The target is the exodeoxyribonuclease 7 small subunit from Alphaproteobacteria: MSDQTEMEKEISQMSFEQALEALEEIVDSLESGNVALEQSIQIYQRGNLLRLHCEAKLKDAQSKIEKITGEGDGGAGDGGAGDGENPGTEPLDIG

The starting binder is a nanobody, numbered sequentially along its chain: EVQLVESGGGLVQAGGSLRLSCVASGITFNLLGAAWYRQPPGNERDWVATIDGRVTNHADSVKGRFTVSRDNAKNTLYLQMNSLEPEDTATYYCWDYGNPIWGQGTLVTVSS

The predicted pose of the binder on its target:
């Protein structure tokens, strides 16, 4: 039985907002210090999967936004970057 | 030792409701995330709903019909299932992230 595989299947179905809310609760649990070490390892693994999912959703959203803002130029993005930032590197202001 | 015992399954007609329970011993649910999964006959186990602390999430196929909740005083996880459909027929399992073990499951059969 693969615990990470089951969590990956669950998390893949979450929206960005769902995953972010779940991640915030996990961080609160770990900060409380009321979690035994063995349980903390499993909860930490879940938190990492949620974080990666949130990052993937943000990169996808930023890519879509860049295509929208760039489509009017017809040659968009000054030929493909080297301008100060790639769309996927914008700071996250969510949390 | 950690034990998870599901109950509340049974035969119900489409459109009906059931409430499943999962009682944990040897752990405290208020310190852990937990989830419900189901395994339809002959199929893979599917995620149903998760509670992480006070945050709940549900799979799209059950959103609006099922509600996961927890009673910390009783160390019990619940799944309220409304508007049941034949496709909800499965063995339902609870899962505890902090102690990754499965319970025995409780069978839910939804007849049309």
């Amino acid at each position: 039985m693969s615990d990470q595989t089951e969590m990956e299947k669950e998390i893949s179905q979450m929206s960005f907002e769902q995953a972010l809310e779940a991640l915030e609760e996990i961080v609160d649990s770990l900060e409380s210090g009321n979690v035994a070490l063995e349980q903390s390892i499993q909860i930490y693994q879940r938190g990492n999967l949620l974080r990666l999912h949130c990052e993937a959703k943000l990169k996808d959203a930023q890519s879509k936004i860049e295509k929208i803002t760039g489509e009017g130029d017809g040659g968009a993005g000054d030929g493909g970057a080297g301008d100060g930032e790639n769309p996927g590197t914008e700071p996250l202001d969510i949390g | 030792e950690v034990q998870l015992v599901e109950s509340g399954g049974g035969l119900v007609q489409a459109g009906g409701s059931l409430r499943l329970s999962c009682v944990a011993s040897g752990i405290t649910f208020n310190l852990l995330g937990a989830a419900w999964y189901r395994q339809p006959p002959g199929n893979e186990r599917d995620w149903v709903a998760t509670i992480d602390g006070r945050v709940t999430n549900h799979a799209d196929s059950v959103k609006g019909r099922f509600t996961v909740s927890r009673d910390n005083a009783k160390n019990t996880l619940y799944l309220q299932m409304n508007s049941l459909e034949p496709e909800d027929t499965a063995t339902y399992y609870c899962w505890d992230y902090g102690n990754p073990i499965w319970g025995q499951g409780t069978l839910v059969t939804v007849s049309s």

All structures here are computed, and every binding outcome is a prediction drawn from them, not a measurement.

True or false: T50→K/V55→K in the binder strengthens predicted binding. False; it becomes far weaker. In the starting design, these CDR2 residues face an acidic surface: T50 hydrogen-bonds to the target's E10, and V55 rests against the target's E21, A22 and E25. Lysines might seem to complement those glutamates, but the mutant has no reliably modelled pose. Their length may outweigh any charge attraction, though the pair cannot show which replacement is responsible. The starting design remains the current lead.

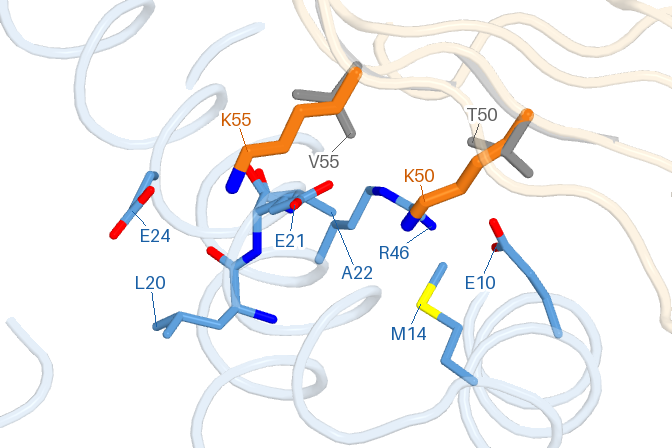
T50→K/V55→K overlaid on the earlier pose near the target's E10, E21, A22 and E25, with old side chains gray, new ones orange and target residues blue. The close-ups each come from a single predicted structure, whose polar contacts are dashed; only those that persist from model to model count as bonds in the text.

How does L32→R rate as a change to predicted binding? Harmful, most likely. The binder's L32, in CDR1, lies against the target's Q39 and I43, and with arginine the complex cannot be modelled with confidence. A long, charged side chain is probably a poor partner for the nonpolar I43, so leucine stays.

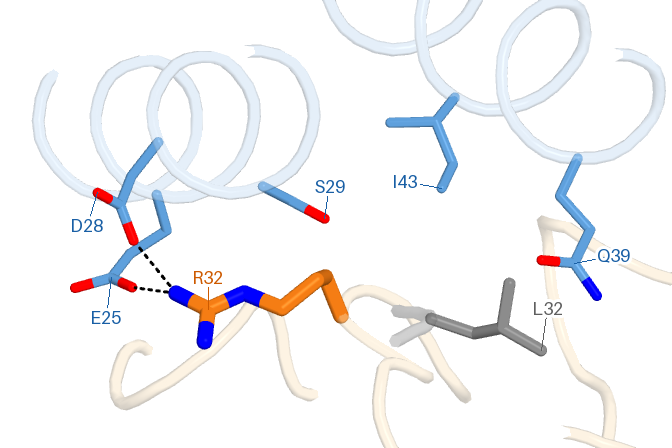
L32→R beside the target's S29, Q39 and I43.

Give a verdict on D52→R: is predicted binding tighter, looser or the same? Much looser. The binder's D52, in CDR2, touches the target's A22 and forms a salt bridge with its R46, despite sitting near the like-charged E10. No dependable pose emerges for the mutant. Reversing the charge would relieve that repulsion, but it presumably destroys the salt bridge and brings two arginines together. Aspartate is retained.

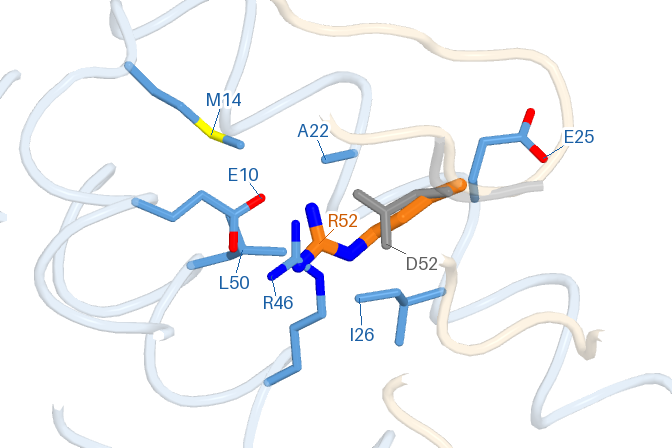
D52→R superimposed on the earlier pose, with the target's E10, A22 and R46.

Does T50→R reduce the binder's predicted affinity? Yes, it seems to fall sharply. With the binder's V55 untouched, this mutant tests position 50 alone, and its placement on the target is uncertain. Threonine's short side chain already reaches the target's E10 with a hydrogen bond, so there may be no room for arginine, however suitable its charge. The current lead is unchanged.

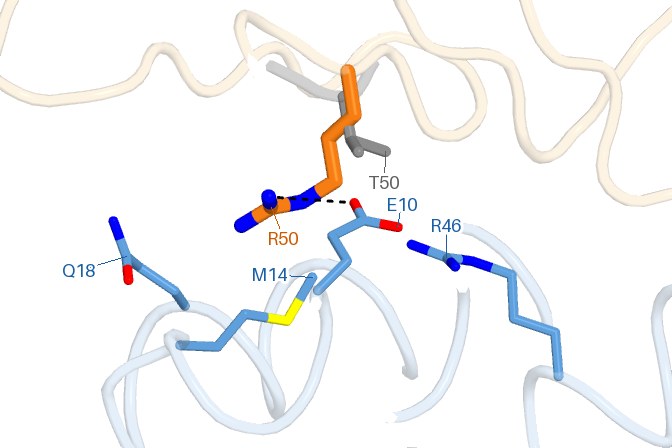
T50→R near the target's E10, M14 and R46.

True or false: N57→L/G98→E improves predicted binding. False; it gets weaker. The binder's N57, in CDR2, sits against the target's M14 and Q18, while its G98, in CDR3, only grazes the target's E38, Q39 and Q42. The mutant yields no trustworthy pose. Leucine gives up a polar amide, and glutamate adds bulk and negative charge near the target's E38. Either could be the cause, and neither is kept.

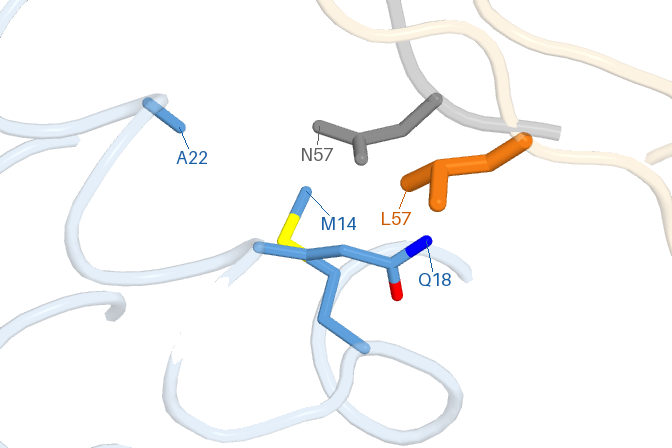
N57→L with the target's M14, Q18 and A22.

Rate the expected effect of V55→N on binding. Probably harmful. The binder's valine offers a compact, nonpolar surface to the target's A22 and the neighboring E21 and E25. Asparagine is similar in size but polar, and the modelling no longer settles on a pose. This suggests that the site values nonpolar packing even though acidic residues surround it, and V55 stays.

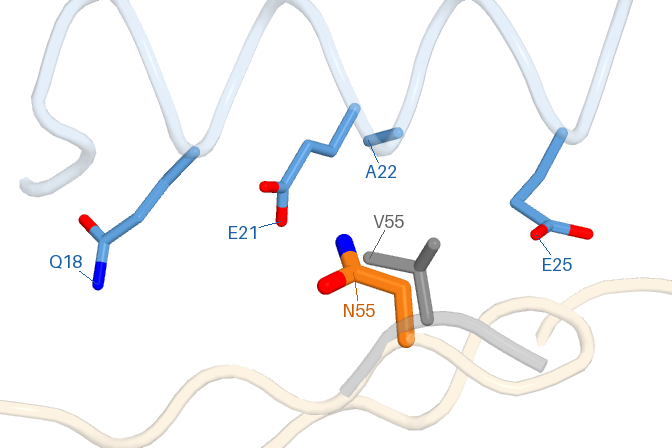
V55→N facing the target's E21, A22 and E25.

Is binding predicted to be tighter, looser or the same with G98→A? About the same. Where the binder's glycine merely brushed the target, alanine settles against the target's Q39 and I43. A methyl group evidently fits, but the added contact brings no clear gain in this design. The current lead keeps glycine.

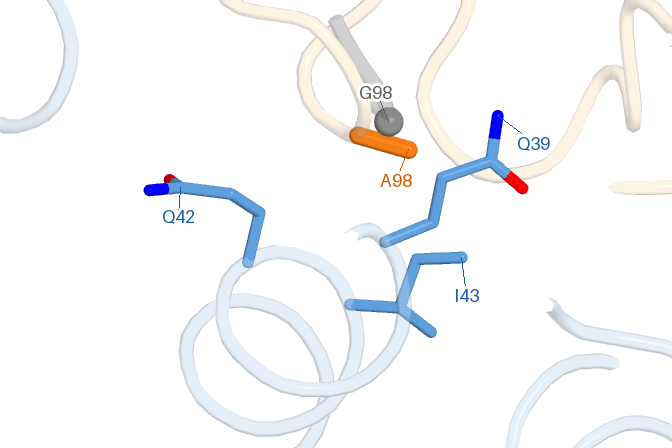
G98→A next to the target's Q39, Q42 and I43.

Does P100→E lower the binder's expected affinity? No, it seems to rise. The binder's P100, in CDR3, touches the target's D3 and Q42. Glutamate keeps the Q42 contact but puts a negative charge near D3, which hardly explains an improvement. The benefit may lie elsewhere: the binder's N99 gains a hydrogen bond to the target's Q39, and the binder's N30 now touches that same glutamine. Removing the rigid proline perhaps lets the loop settle differently. This mutant becomes the current lead.

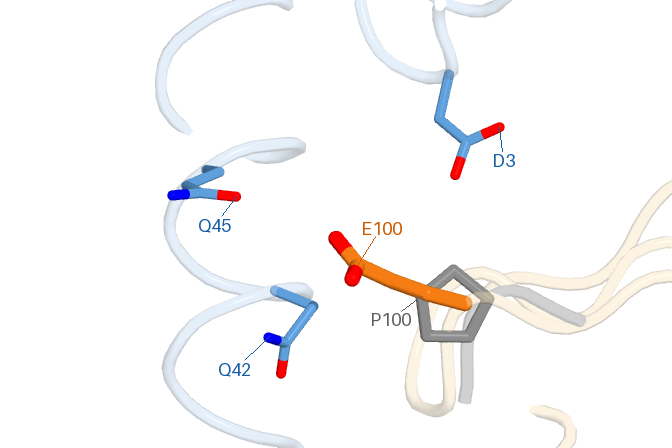
P100→E with the target's D3, Q42 and Q45.

True or false: G98→H strengthens modelled binding. False; it is much weaker. In the current lead, the binder's G98 skims the target's Q39, Q42 and I43. Such light contact can look like spare room, yet histidine leaves the mutant without a convincing pose. The gap probably accepts a methyl group but not a ring, and histidine is discarded.

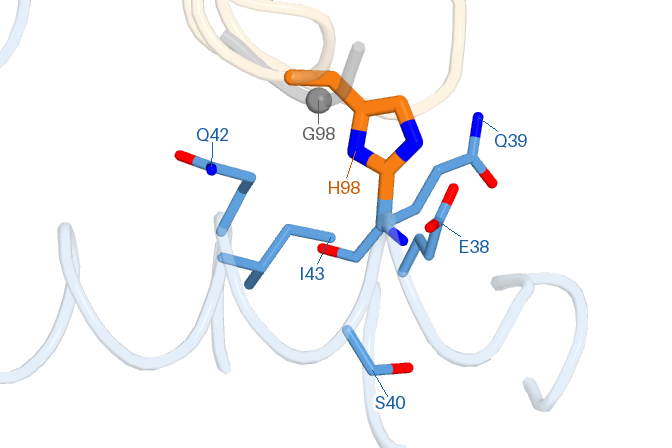
G98→H among the target's Q39, Q42 and I43.

How does Y97→L rate for predicted binding? Very harmful, most likely. The binder's Y97, in CDR3, lies against the target's M7 and R46, and the leucine mutant cannot be placed reliably. Leucine's branched, wholly nonpolar side chain may sit badly beside the charged R46, but the contacts do not establish a cause. Tyrosine remains.

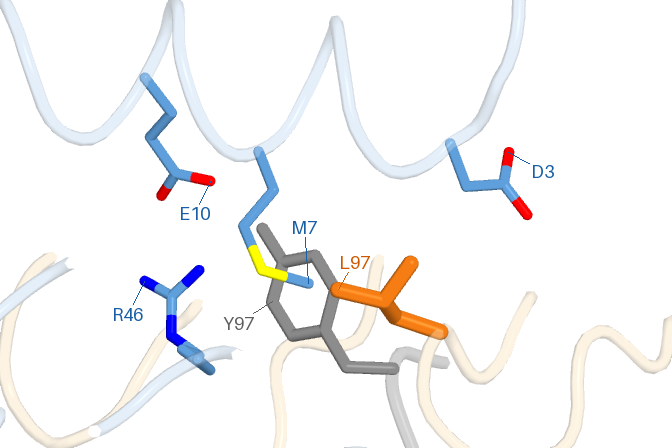
Y97→L near the target's M7, E10 and R46.

Give a verdict on L31→Y/L32→I: tighter, looser or the same predicted binding? Tighter. In the binder's CDR1, position 31 makes no consistent contact as either leucine or tyrosine. At position 32, leucine touches the target's S29 and I43, and isoleucine keeps both while also reaching the target's I26. Across in CDR3, the binder's Y97 gains packing against the target's Q42 and a hydrogen bond to its Q45, and the binder's E100 gains a hydrogen bond to the target's Q42. A better nonpolar fit at 32 is plausible, but neither replacement is tested alone. Both enter the current lead.

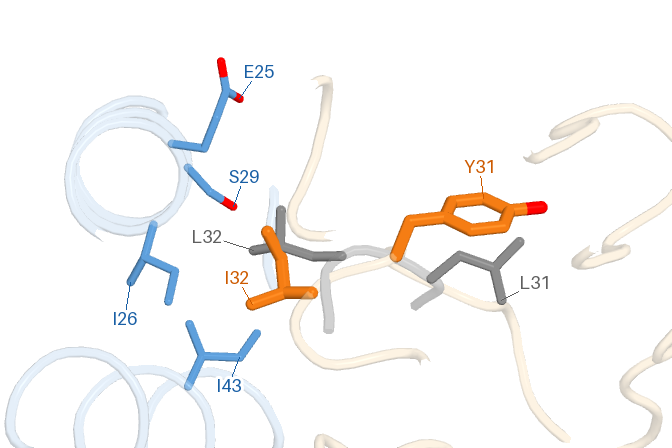
L31→Y/L32→I with the target's I26, S29 and I43.

Does G98→D reduce predicted affinity? Yes, apparently by a large margin. The binder's G98 now makes only glancing contact with the target's Q39 and Q42, and aspartate gives no well-defined complex. As with histidine, the side chain may be too large for the gap, and it would also bring a charge close to the target's nonpolar I43. The current lead stands.

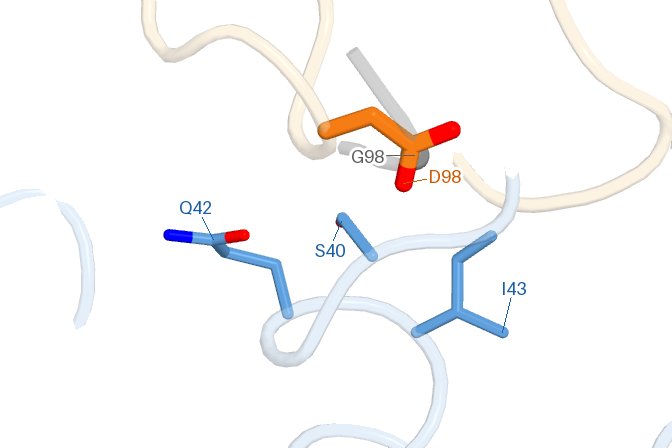
G98→D beside the target's S40, Q42 and I43.

True or false: D52→Q makes predicted binding stronger. False; it weakens. The binder's glutamine looks well connected: it hydrogen-bonds to the target's R46 and A22 backbone, and packs against both residues and the target's I26. The binder's Y97 also gains a hydrogen bond to the target's E10. However, the salt bridge to R46 is gone, and the binder's I32, W95 and Y97 lose their packing against the target's I26, M7 and Q42, respectively. New neutral contacts apparently cannot make up for these losses. Together with the arginine result, this argues for a negative charge at 52, and aspartate stays.

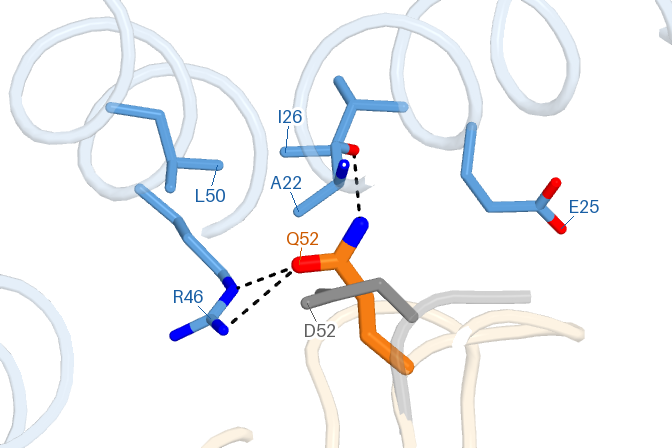
D52→Q with the target's A22, I26 and R46.

Rate N57→D as a change to expected binding. Strongly harmful, most likely. The binder's N57 rests on the target's M14 and Q18. Aspartate has nearly the same shape, yet no reliable pose is found. It trades an amide that can donate hydrogen bonds for a negative charge, which probably suits neither the methionine nor this generally acidic face of the target. Asparagine is kept.

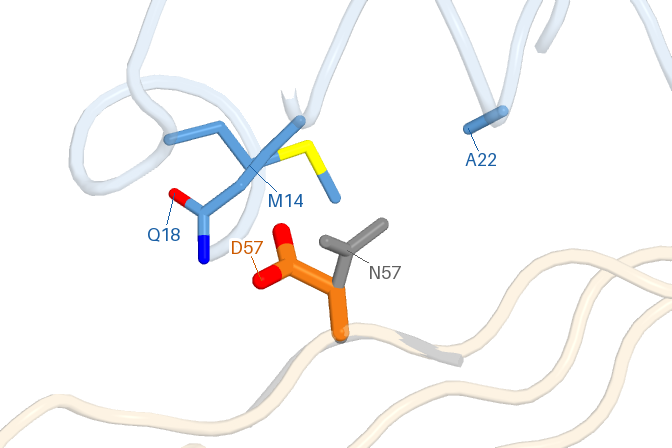
N57→D laid onto the earlier pose, by the target's M14, Q18 and A22.

With Y97→S, is modelled binding tighter, looser or the same? Essentially the same. In the current lead, the binder's Y97 packs against the target's M7, Q42 and R46 and hydrogen-bonds to its Q42 and Q45. Serine scarcely reaches M7, Q42 or R46, and the binder's E100 also loses its hydrogen bond to the target's Q42. The contacts do not explain why so much can be lost at so little cost. The ring appears dispensable here, so its absence alone may not account for the leucine result, although that comes from an earlier design. With no gain from serine, tyrosine stays.

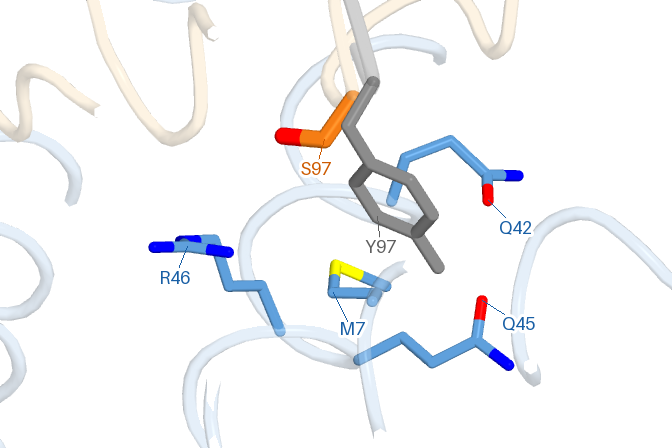
Y97→S near the target's M7, Q42, Q45 and R46.

Does T50→Y/N99→D lower the binder's predicted affinity? Yes, it seems to drop steeply. The binder's T50 still hydrogen-bonds to the target's E10 in the current lead, whereas its N99 only brushes the target's Q39. The mutant's pose is unresolved. Crowding by tyrosine would agree with the other long side chains tried at 50, but the new charge at 99 could contribute too. Neither replacement is carried forward.

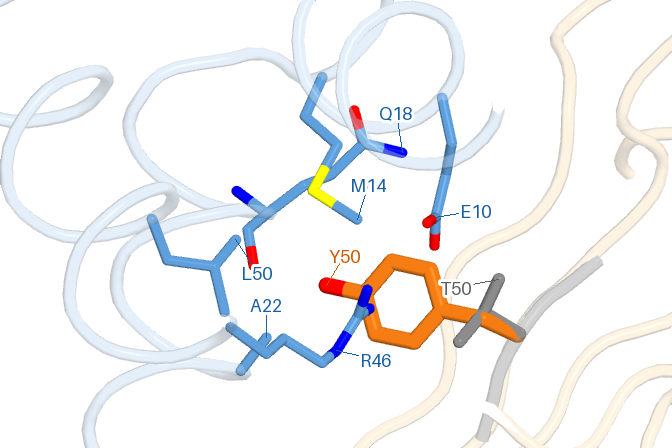
T50→Y overlaid on the earlier pose, with the target's E10, M14 and R46.

True or false: G98→A, made in the current lead, strengthens predicted binding. True, it improves. The binder's glycine only grazes the target's Q39 and Q42, while alanine packs against the target's I43, although the binder's Y97 loses its hydrogen bond to the target's Q45. The same replacement is neutral in the starting design, so the intervening changes at 31, 32 and 100 may position the methyl group more usefully. Alanine is kept.

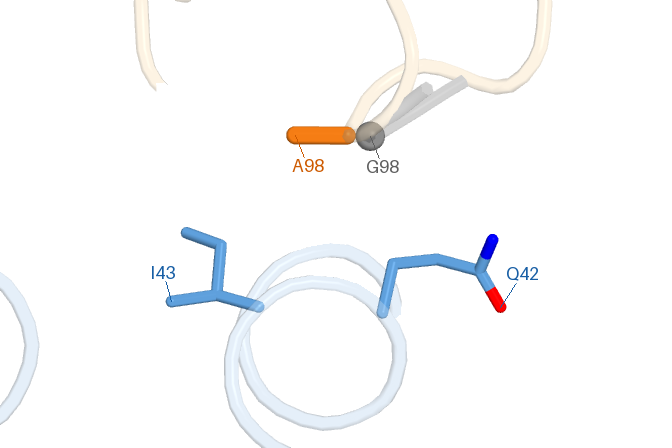
G98→A against the target's Q42 and I43.

The best design overall carries L31→Y/L32→I/G98→A/P100→E, has a confidently modelled interface, and is predicted to bind far better than the starting nanobody: EVQLVESGGGLVQAGGSLRLSCVASGITFNYIGAAWYRQPPGNERDWVATIDGRVTNHADSVKGRFTVSRDNAKNTLYLQMNSLEPEDTATYYCWDYANEIWGQGTLVTVSS

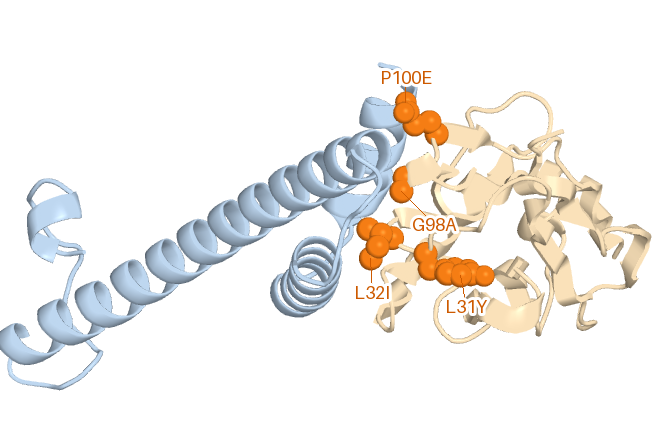
The whole final complex, with the target pale blue, the binder pale orange and the side chains that differ from the start shown as orange spheres.

Against this target, the predictions favor conserving the binder's CDR2: a short hydrogen-bonding T50 for the target's E10, an acidic D52 for its R46, a compact nonpolar V55 by its E21 and E25, and a neutral amide at 57 for its M14 and Q18. Untested binder residues add support in the final model, with Y37 and W47 on the target's E6, E10 and Q13, W95 and W102 on its D3, and E44 and R54 forming salt bridges with its K9 and E25.

Around the target's I43, the predictions favor closely fitted nonpolar side chains: isoleucine at binder position 32, tested only together with Y31, and alanine at 98. Glutamate is preferred to proline at binder position 100, beside the target's Q42, while 97 accepts tyrosine or serine but disfavors leucine. They advise against bulk at 50, anything larger than alanine at 98, a polar residue at 55, a negative charge at 57 and loss of the negative charge at 52. Although the target is acidic, every mutant that adds lysine or arginine is predicted to bind more weakly, so local fit appears to matter more than overall charge.